Nanobody variants against a Planctomycetia ribonuclease P protein

The target was the ribonuclease P protein component from Planctomycetia.

Target sequence: MVDPTSHRFGREKRIRKRAEFDRVYQSNVYVADEVLVVRGCRGETTRLGLSVSRKVGNAVERNRWKRRIREVFRLAYDRLPQGLDLVVRPRKGATCDFDLIASSLPLLAQRIARHLERTDG

Starting nanobody, numbered sequentially along the chain: QVQLQESGGGLVQPGGSLRLSCAASGSVSSIAAMGWYRQAPGKQRELVAAIYSLDLTRYADSVKGRFTISRDNAKNTVYLQMNSLKPEDTAVYYCTAPLWTAPDKYWGQGTQVTVSS

A model of the two together, with the target as the first chain:
Amino acid sequence: MVDPTSHRFGREKRIRKRAEFDRVYQSNVYVADEVLVVRGCRGETTRLGLSVSRKVGNAVERNRWKRRIREVFRLAYDRLPQGLDLVVRPRKGATCDFDLIASSLPLLAQRIARHLERTDG
Amino acid sequence: QVQLQESGGGLVQPGGSLRLSCAASGSVSSIAAMGWYRQAPGKQRELVAAIYSLDLTRYADSVKGRFTISRDNAKNTVYLQMNSLKPEDTAVYYCTAPLWTAPDKYWGQGTQVTVSS
């Protein structure tokens, strides 16, 4: 039996291919606060791409950032606007803290959605 | 400056309920993340429940399904509804804001919750 909980929440998808990242960057829609920079464009579902550069820190620090952003994304998924491809990058100098990311990412995703709605008019 | 005042603790039998309140006063413009920690004797302070922007919530595994955190922004107050209380819930409960480590992090004085038969 396939895990039914995994399938109910399995609409969570990762952006992996370079062309998908490029499409998000080409939209030129981005928002930021003191913790994250989030870029976005429309997609079929809401998906997460990570852009955690070596300038953020060593491999341990980068992996911690990736893990915590993914944890927040999973926790918040049902509250995020749907239909967005989001590329998330830590802000220069930000502290890798779960509570900070959880206070940042959902609001930034809403701001992406609002920007995209304005460009439809 | 922000001041946090907890209330609602007390002595209760196993299976009972309590509702904790944490009122924030002072320069309370939009505290984005607030929560409850607890500390039992001889143990480290642990997160119990947190509430974030858009009312996103997070709970310790030990309290999921029994505790509910909520917020009334008009009153600058966060609540913790504690149902089906167990002796292992006995602790001093602290409200904190913001949840992350920061120079402007604040803690309440704590309120004792005792669950005993």
């Amino acid at each position: 039996m396939v895990d039914p909980t995994s399938h109910r929440f399995g609409r969570e998808k990762r952006i992996r291919k370079r062309a998908e990242f490029d499409r998000v960057y080409q939209s030129n829609v981005y928002v930021a606060d003191e913790v994250l920079v989030v870029r976005g464009c429309r997609g079929e579902t809401t998906r997460l791409g990570l852009s955690v550069s070596r300038k953020v820190g060593n491999a341990v620090e980068r992996n911690r950032w990736k893990r915590r952003i993914r944890e927040v994304f999973r926790l918040a998924y049902d509250r995020l606007p749907q239909g967005l491809d989001l590329v998330v990058r830590p802000r220069k100098g930000a502290t890798c803290d779960f509570d900070l990311i959880a206070s940042s990412l959902p609001l930034l995703a809403q701001r992406i959605a609002r920007h995209l709605e304005r460009t439809d008019g | 400056q922000v001041q946090l005042q907890e209330s609602g603790g007390g002595l209760v039998q196993p299976g009972g309920s309590l509702r904790l309140s944490c009122a924030a006063s002072g320069s309370v413009s939009s505290i984005a993340a607030m929560g409850w920690y607890r500390q039992a004797p001889g143990k480290q302070r642990e997160l119990v429940a947190a509430i974030y922007s858009l009312d996103l919530t997070r709970y310790a595994d030990s309290v999921k399904g029994r505790f509910t955190i909520s917020r009334d922004n008009a009153k600058n107050t966060v609540y913790l509804q504690m149902n089906s209380l167990k002796p292992e819930d006995t602790a001093v409960y602290y409200c904190t804001a913001p949840l992350w480590t920061a120079p402007d992090k604040y803690w309440g004085q704590g309120t004792q919750v005792t669950v005993s038969s």

All structures and effects on binding described here came from computational prediction and were not measured.

The first variant was Y52→K + S53→R, both in the nanobody's CDR2. Y52 had hydrogen-bonded to target D99 and rested against D99 and A102, while S53 had touched target L107. The predicted effect was strongly negative. The model could not place this variant reliably, so there were no new contacts to interpret. Long, charged side chains may have fitted poorly against these helical residues, though the two mutations could not be judged separately.

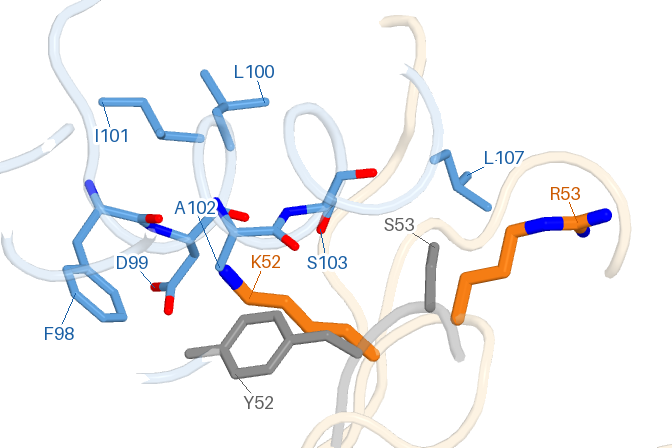
Y52→K + S53→R laid onto the starting pose near target D99, A102 and L107, with old side chains in gray, new ones in orange and target residues in blue. Each close-up shows one of several predicted models, with close polar atoms joined by dashes; the text goes by what most predictions agree on, which may be fewer bonds.

L56→R changed a CDR2 leucine that lay against L75, A76 and R79 on a target helix. Its predicted effect was large and negative, and no trustworthy pose emerged. Arginine probably suited the site badly because it brought a positive charge to a largely nonpolar patch bordered by the target's own R79.

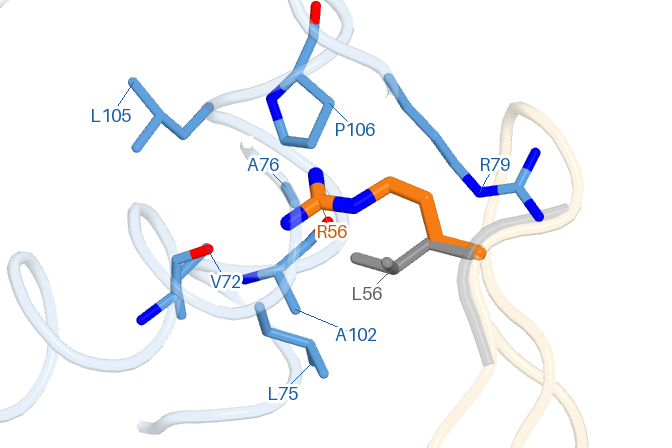
L56→R laid onto the starting pose beside target L75, A76 and R79.

Y52→R on its own replaced the tyrosine that contacted target D99 and A102. The prediction was strongly negative, with the nanobody's position left uncertain. Arginine can pair with aspartate in principle, but that opportunity apparently did not make up for losing the flat ring and its hydroxyl.

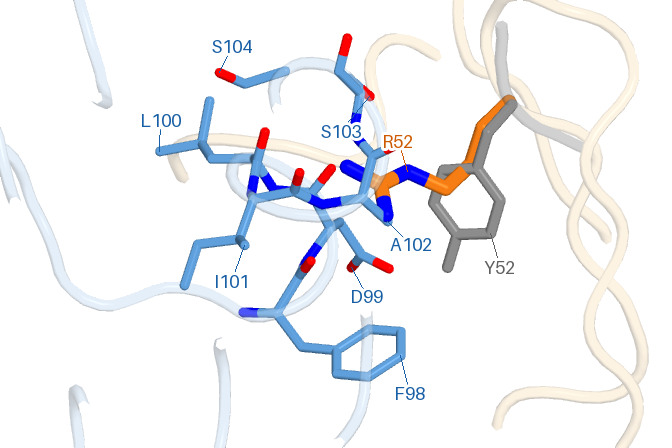
Y52→R laid onto the starting pose near target F98, D99 and A102.

Y52→M put a flexible, nonpolar side chain in place of the same tyrosine and its hydrogen bond to target D99. This had a large negative predicted effect and gave no dependable pose. Since methionine is uncharged, added charge could not be the whole problem at this position. The site seemed to need tyrosine's shape, its hydrogen bond or both.

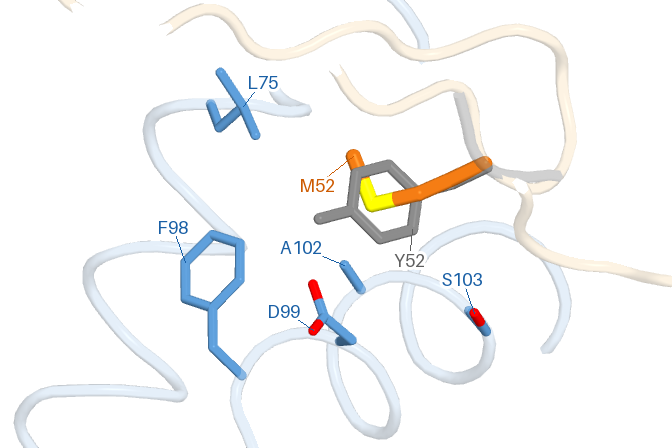
Y52→M laid onto the starting pose near target F98, D99 and A102.

S53→A + L99→F combined a CDR2 mutation with one in CDR3. S53 had touched target L107, and the nanobody's L99 had leaned on target D99. The predicted effect was positive, and this variant became the template, the running best on which later mutations were made. A53 kept the L107 contact and settled against target S103 with a backbone hydrogen bond, whereas F99 only grazed target L100. Nanobody A32 also gained a backbone hydrogen bond to S103, and Y52 reached target F98. Nanobody W100 moved from target D99 and L100 to V35, and R58 lost its salt bridge to target D99. A closer fit around S103 may have helped, but neither mutation could be credited alone.

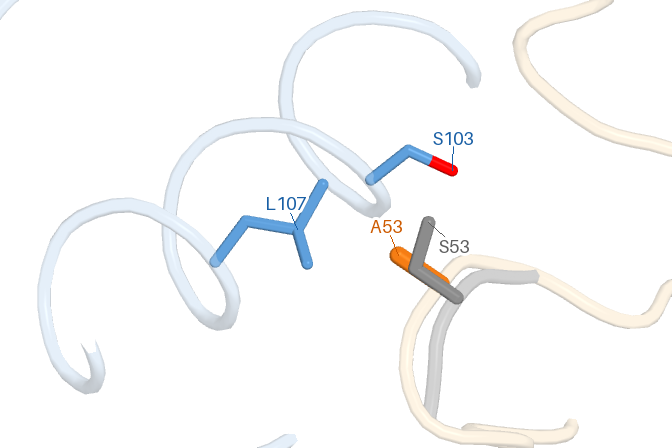
S53→A beside target S103 and L107.

A33→L + L54→M altered a CDR1 alanine that only brushed target D99 and S103, and a CDR2 leucine that lay against target P106, L107 and Q110. Together they had a strongly negative predicted effect. L33 pressed on D99, and M54 contacted target R79, P106 and Q110 but not L107. Nanobody R58 regained its salt bridge, but A53 came away from S103 and Y52 from target F98. One or both substitutions may have pushed CDR2 out of its close fit.

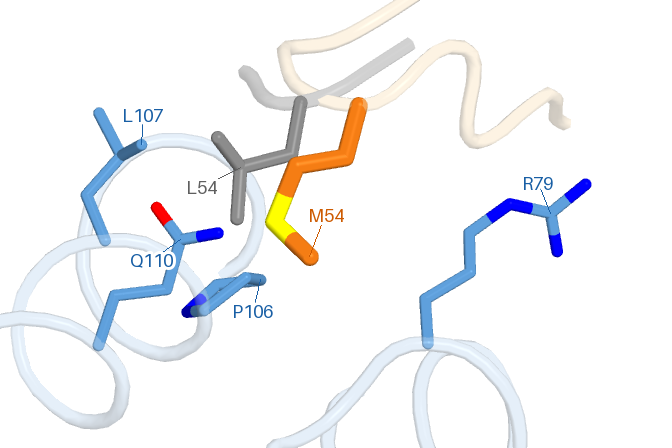
L54→M among target R79, P106, L107 and Q110.

In A32→V + P103→M, the CDR1 alanine had formed a backbone hydrogen bond to target S103, and the CDR3 proline had made only faint contact with target T95 and D97. The predicted effect was negative. V32 rested on S103 without the hydrogen bond, and M103 found no stable partner. Nanobody A53 also lost its hydrogen bond to S103, and L54 left target L107. The R58 salt bridge returned and W100 reached target D33, evidently without compensating. Valine may have crowded S103, although removing the proline could also have changed CDR3.

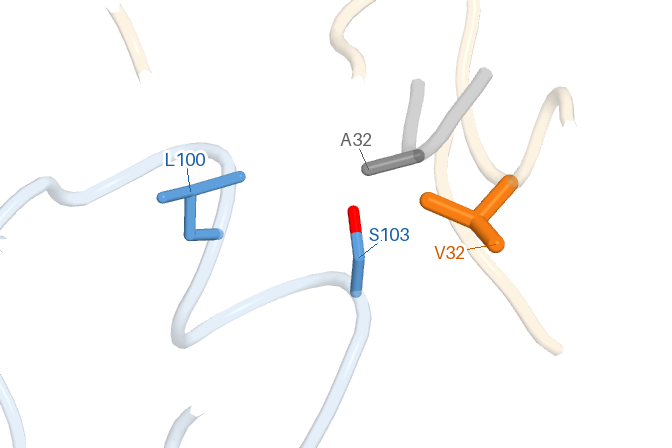
A32→V next to target L100 and S103.

R58→N shortened a CDR2 side chain that, in the template, lay against target F98. The predicted effect was positive, and N58 was carried forward. The asparagine touched target L75 instead, with no other contact changes noted. A compact, neutral residue may have been easier to accommodate beside these hydrophobic residues than an arginine that no longer had its salt bridge.

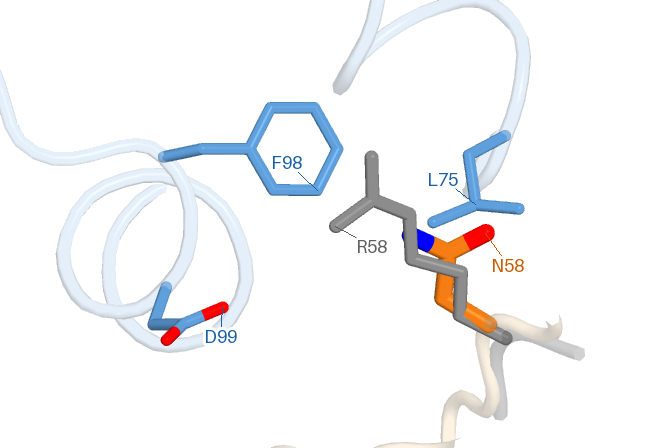
R58→N near target L75, F98 and D99.

P98→K replaced a CDR3 proline that touched target L100. This mutation had a positive predicted effect and joined the template. K98 kept the L100 contact, extended it to target D99 and formed a salt bridge with target D97, which nanobody K105 gave up. Lysine plausibly suited this spot because its hydrocarbon stem could lie along the helix while its charged tip reached the aspartate in the adjoining loop.

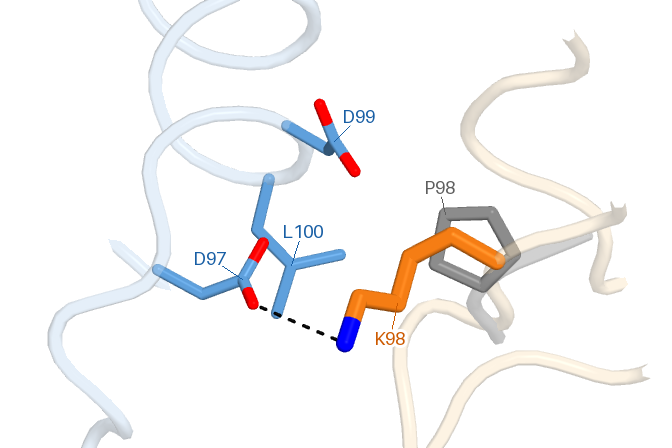
P98→K beside target D97, D99 and L100.

L54→F introduced an aromatic ring where leucine had fitted against target P106, L107 and Q110 and made a backbone hydrogen bond to target R79. The predicted effect came out negative. Of those contacts, F54 retained only Q110. The rigid ring was probably the wrong shape for the space that the branched leucine had filled.

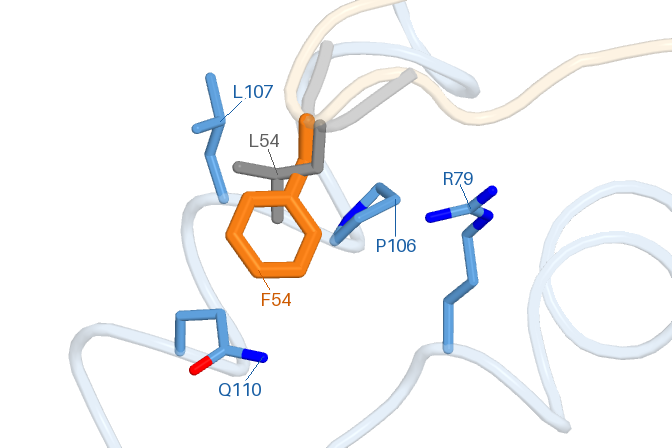
L54→F near target R79, P106, L107 and Q110.

A53→S + F99→L restored two starting residues while keeping N58 and K98. A53 had contacted target S103 and L107, with a backbone hydrogen bond to S103, and F99 had barely reached target L100. The predicted effect was neutral, and the template stayed as it was. S53 preserved the alanine's contacts and added hydrogen bonding to S103, while L99 was as peripheral as F99. Either small residue therefore seemed acceptable at position 53. The contacts did not explain why this pair of positions had mattered earlier but made little difference here.

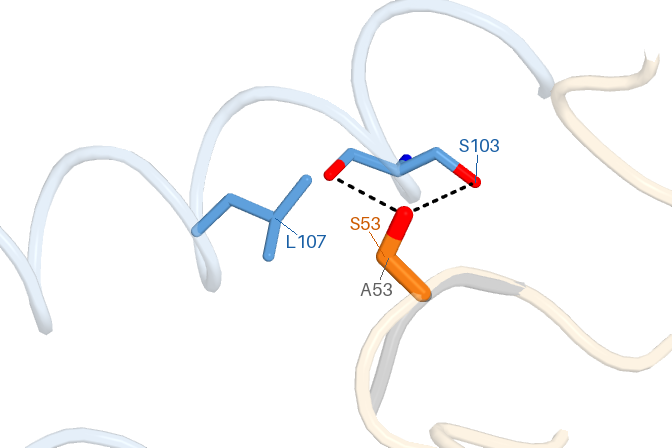
A53→S beside target S103 and L107.

Y52→L + L56→Q changed two CDR2 residues. In the template, Y52 lay against target F98, D99, A102 and S103 and hydrogen-bonded to D99, while L56 covered target L75, A76, R79 and A102. The predicted effect was negative by a wide margin, and the model found no convincing placement. Leucine lacked the ring and hydroxyl, and glutamine brought a polar group to a mostly hydrophobic patch. Either could have been responsible.

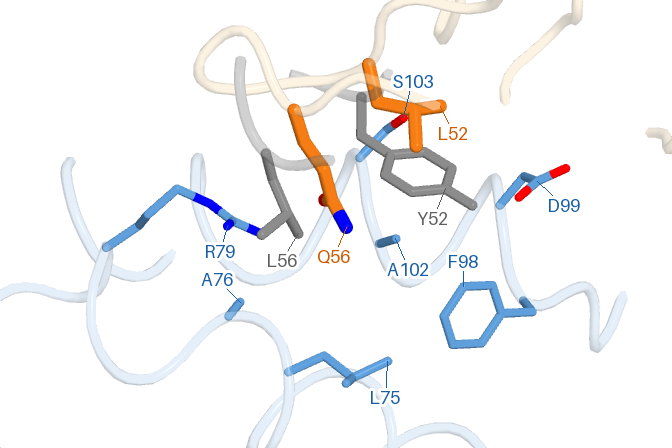
Y52→L + L56→Q near target L75, A76, R79, F98, D99 and A102.

A32→I + W100→H involved the CDR1 alanine whose backbone bonded to target S103 and the CDR3 tryptophan that spanned target V35, S103, S104 and L107. A negative effect was predicted. I32 kept the backbone bond and rested on target L100 and S103, but H100 only skimmed target E34 and L100. Nanobody Y52 lost its contact with S103, and A53 lost its hydrogen bond there. Histidine was probably too small to cover the tryptophan's patch, and isoleucine may also have displaced its neighbors.

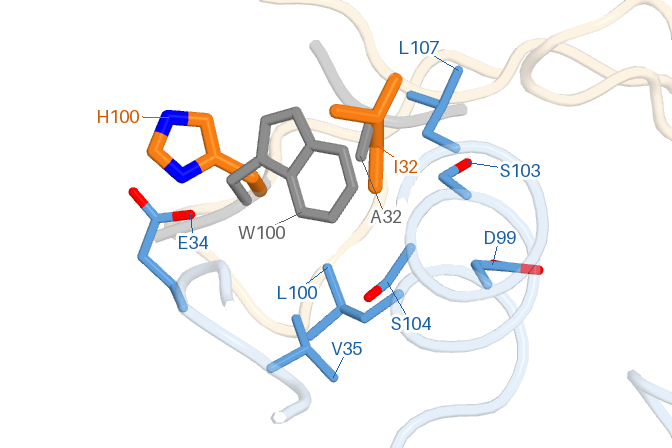
A32→I + W100→H near target V35, L100, S103, S104 and L107.

L54→W enlarged the leucine that sat against target P106, L107 and Q110. For this variant the predicted effect was negative. W54 held on to L107, Q110 and the backbone hydrogen bond to target R79, but it lost P106, and neighboring nanobody D55 lost its own backbone bond to R79. As with phenylalanine, a bulky ring seemed to disturb the seating of the loop.

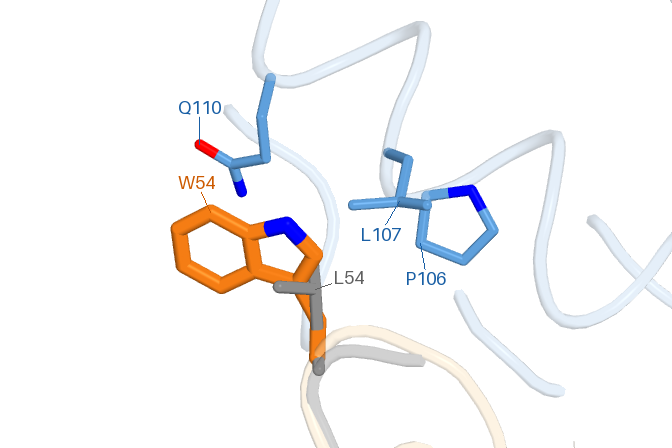
L54→W beside target P106, L107 and Q110.

Y52→R was tried again, now on the template in which the tyrosine contacted target F98, D99, A102 and S103. Once more the predicted effect was strongly negative, and no reliable pose was obtained. The mutations accumulated elsewhere had apparently not reduced the dependence on this tyrosine.

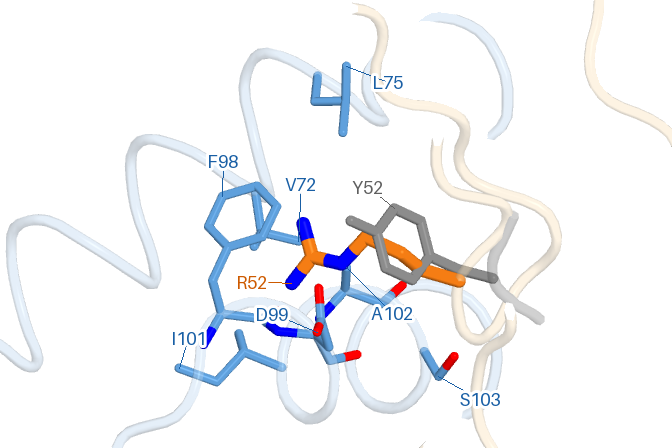
Y52→R laid onto the template's pose near target F98, D99, A102 and S103.

A33→L + T57→E changed two marginal residues, as A33 in CDR1 had only brushed target D99 and S103, and T57 in CDR2 had scarcely met target L75. Their joint predicted effect was negative. L33 pressed on D99, E57 remained marginal, and nanobody K98 gained a salt bridge to D99. Y52 lost its contact with target F98, as it had in the earlier variant containing L33. This suggested that the leucine nudged the tyrosine aside, though a cost from the glutamate could not be excluded.

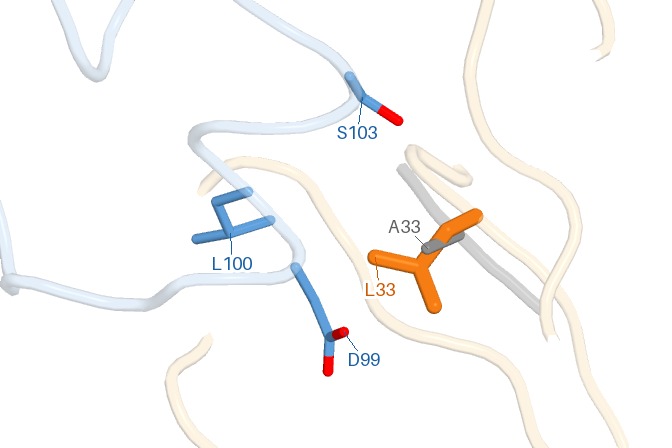
A33→L near target D99, L100 and S103.

A32→L + L54→M replaced the alanine bonded through its backbone to target S103 and the leucine that contacted target R79, P106, L107 and Q110. The pair had a large negative predicted effect. M54 reproduced the leucine's contacts, but L32 lost the hydrogen bond and barely met target L100 and S103. Nanobody Y52 and A53 both came away from S103, while W100 picked up target D33, E34 and L100. Crowding at position 32 was a plausible cause, since every larger residue there coincided with loss of the A53 hydrogen bond. However, both variants containing M54 fared very poorly, so methionine may have contributed.

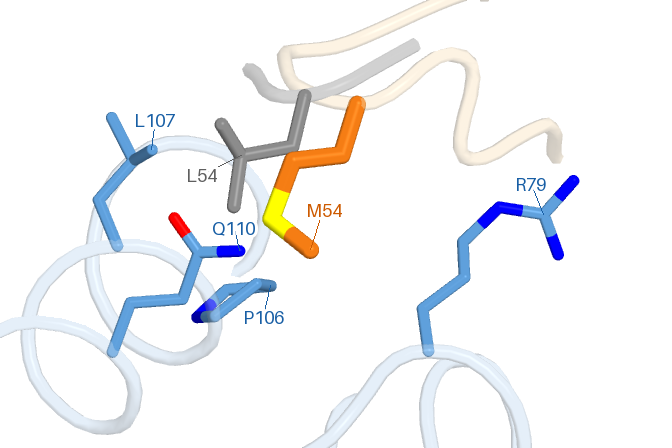
L54→M beside target R79, P106, L107 and Q110.

The best design overall was the last template, carrying S53→A + R58→N + P98→K + L99→F. Its predicted effect relative to the start was strongly positive, and its interface was modelled with confidence.

Final sequence: QVQLQESGGGLVQPGGSLRLSCAASGSVSSIAAMGWYRQAPGKQRELVAAIYALDLTNYADSVKGRFTISRDNAKNTVYLQMNSLKPEDTAVYYCTAKFWTAPDKYWGQGTQVTVSS

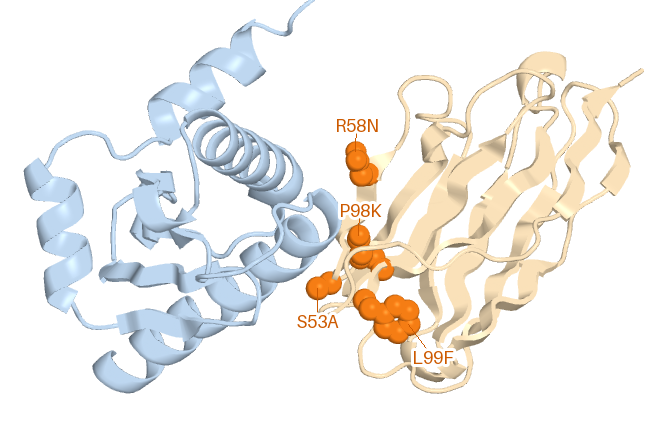
The final complex, with the target in pale blue, the nanobody in pale orange and the side chains that differ from the start as orange spheres.

The predictions favored a binder whose CDR2 fitted closely against the target's helices. That meant tyrosine at position 52, lying over target F98, D99, A102 and S103 and hydrogen-bonding to D99. It also meant leucine at 54 against target P106, L107 and Q110, and leucine at 56 against target L75, A76, R79 and A102, with the backbone at 54 and 55 bonded to R79. Small residues were preferred around target S103, namely alanine at 32 and 33 and alanine or serine at 53, although these positions were only tested in paired mutations.

At the margins, the predictions favored neutral asparagine over arginine at binder position 58, and lysine at 98 to reach target D97, with nanobody K105 pairing with target D99. Tryptophan at 100 covered target V35, S103, S104 and L107 and appeared worth keeping, while position 99 made little contact. They argued against replacing Y52, putting charged or polar residues at 56, placing aromatic rings at 54 or adding bulk at 32 and 33. Extra salt bridges did not rescue variants that lost the close fit along the helices.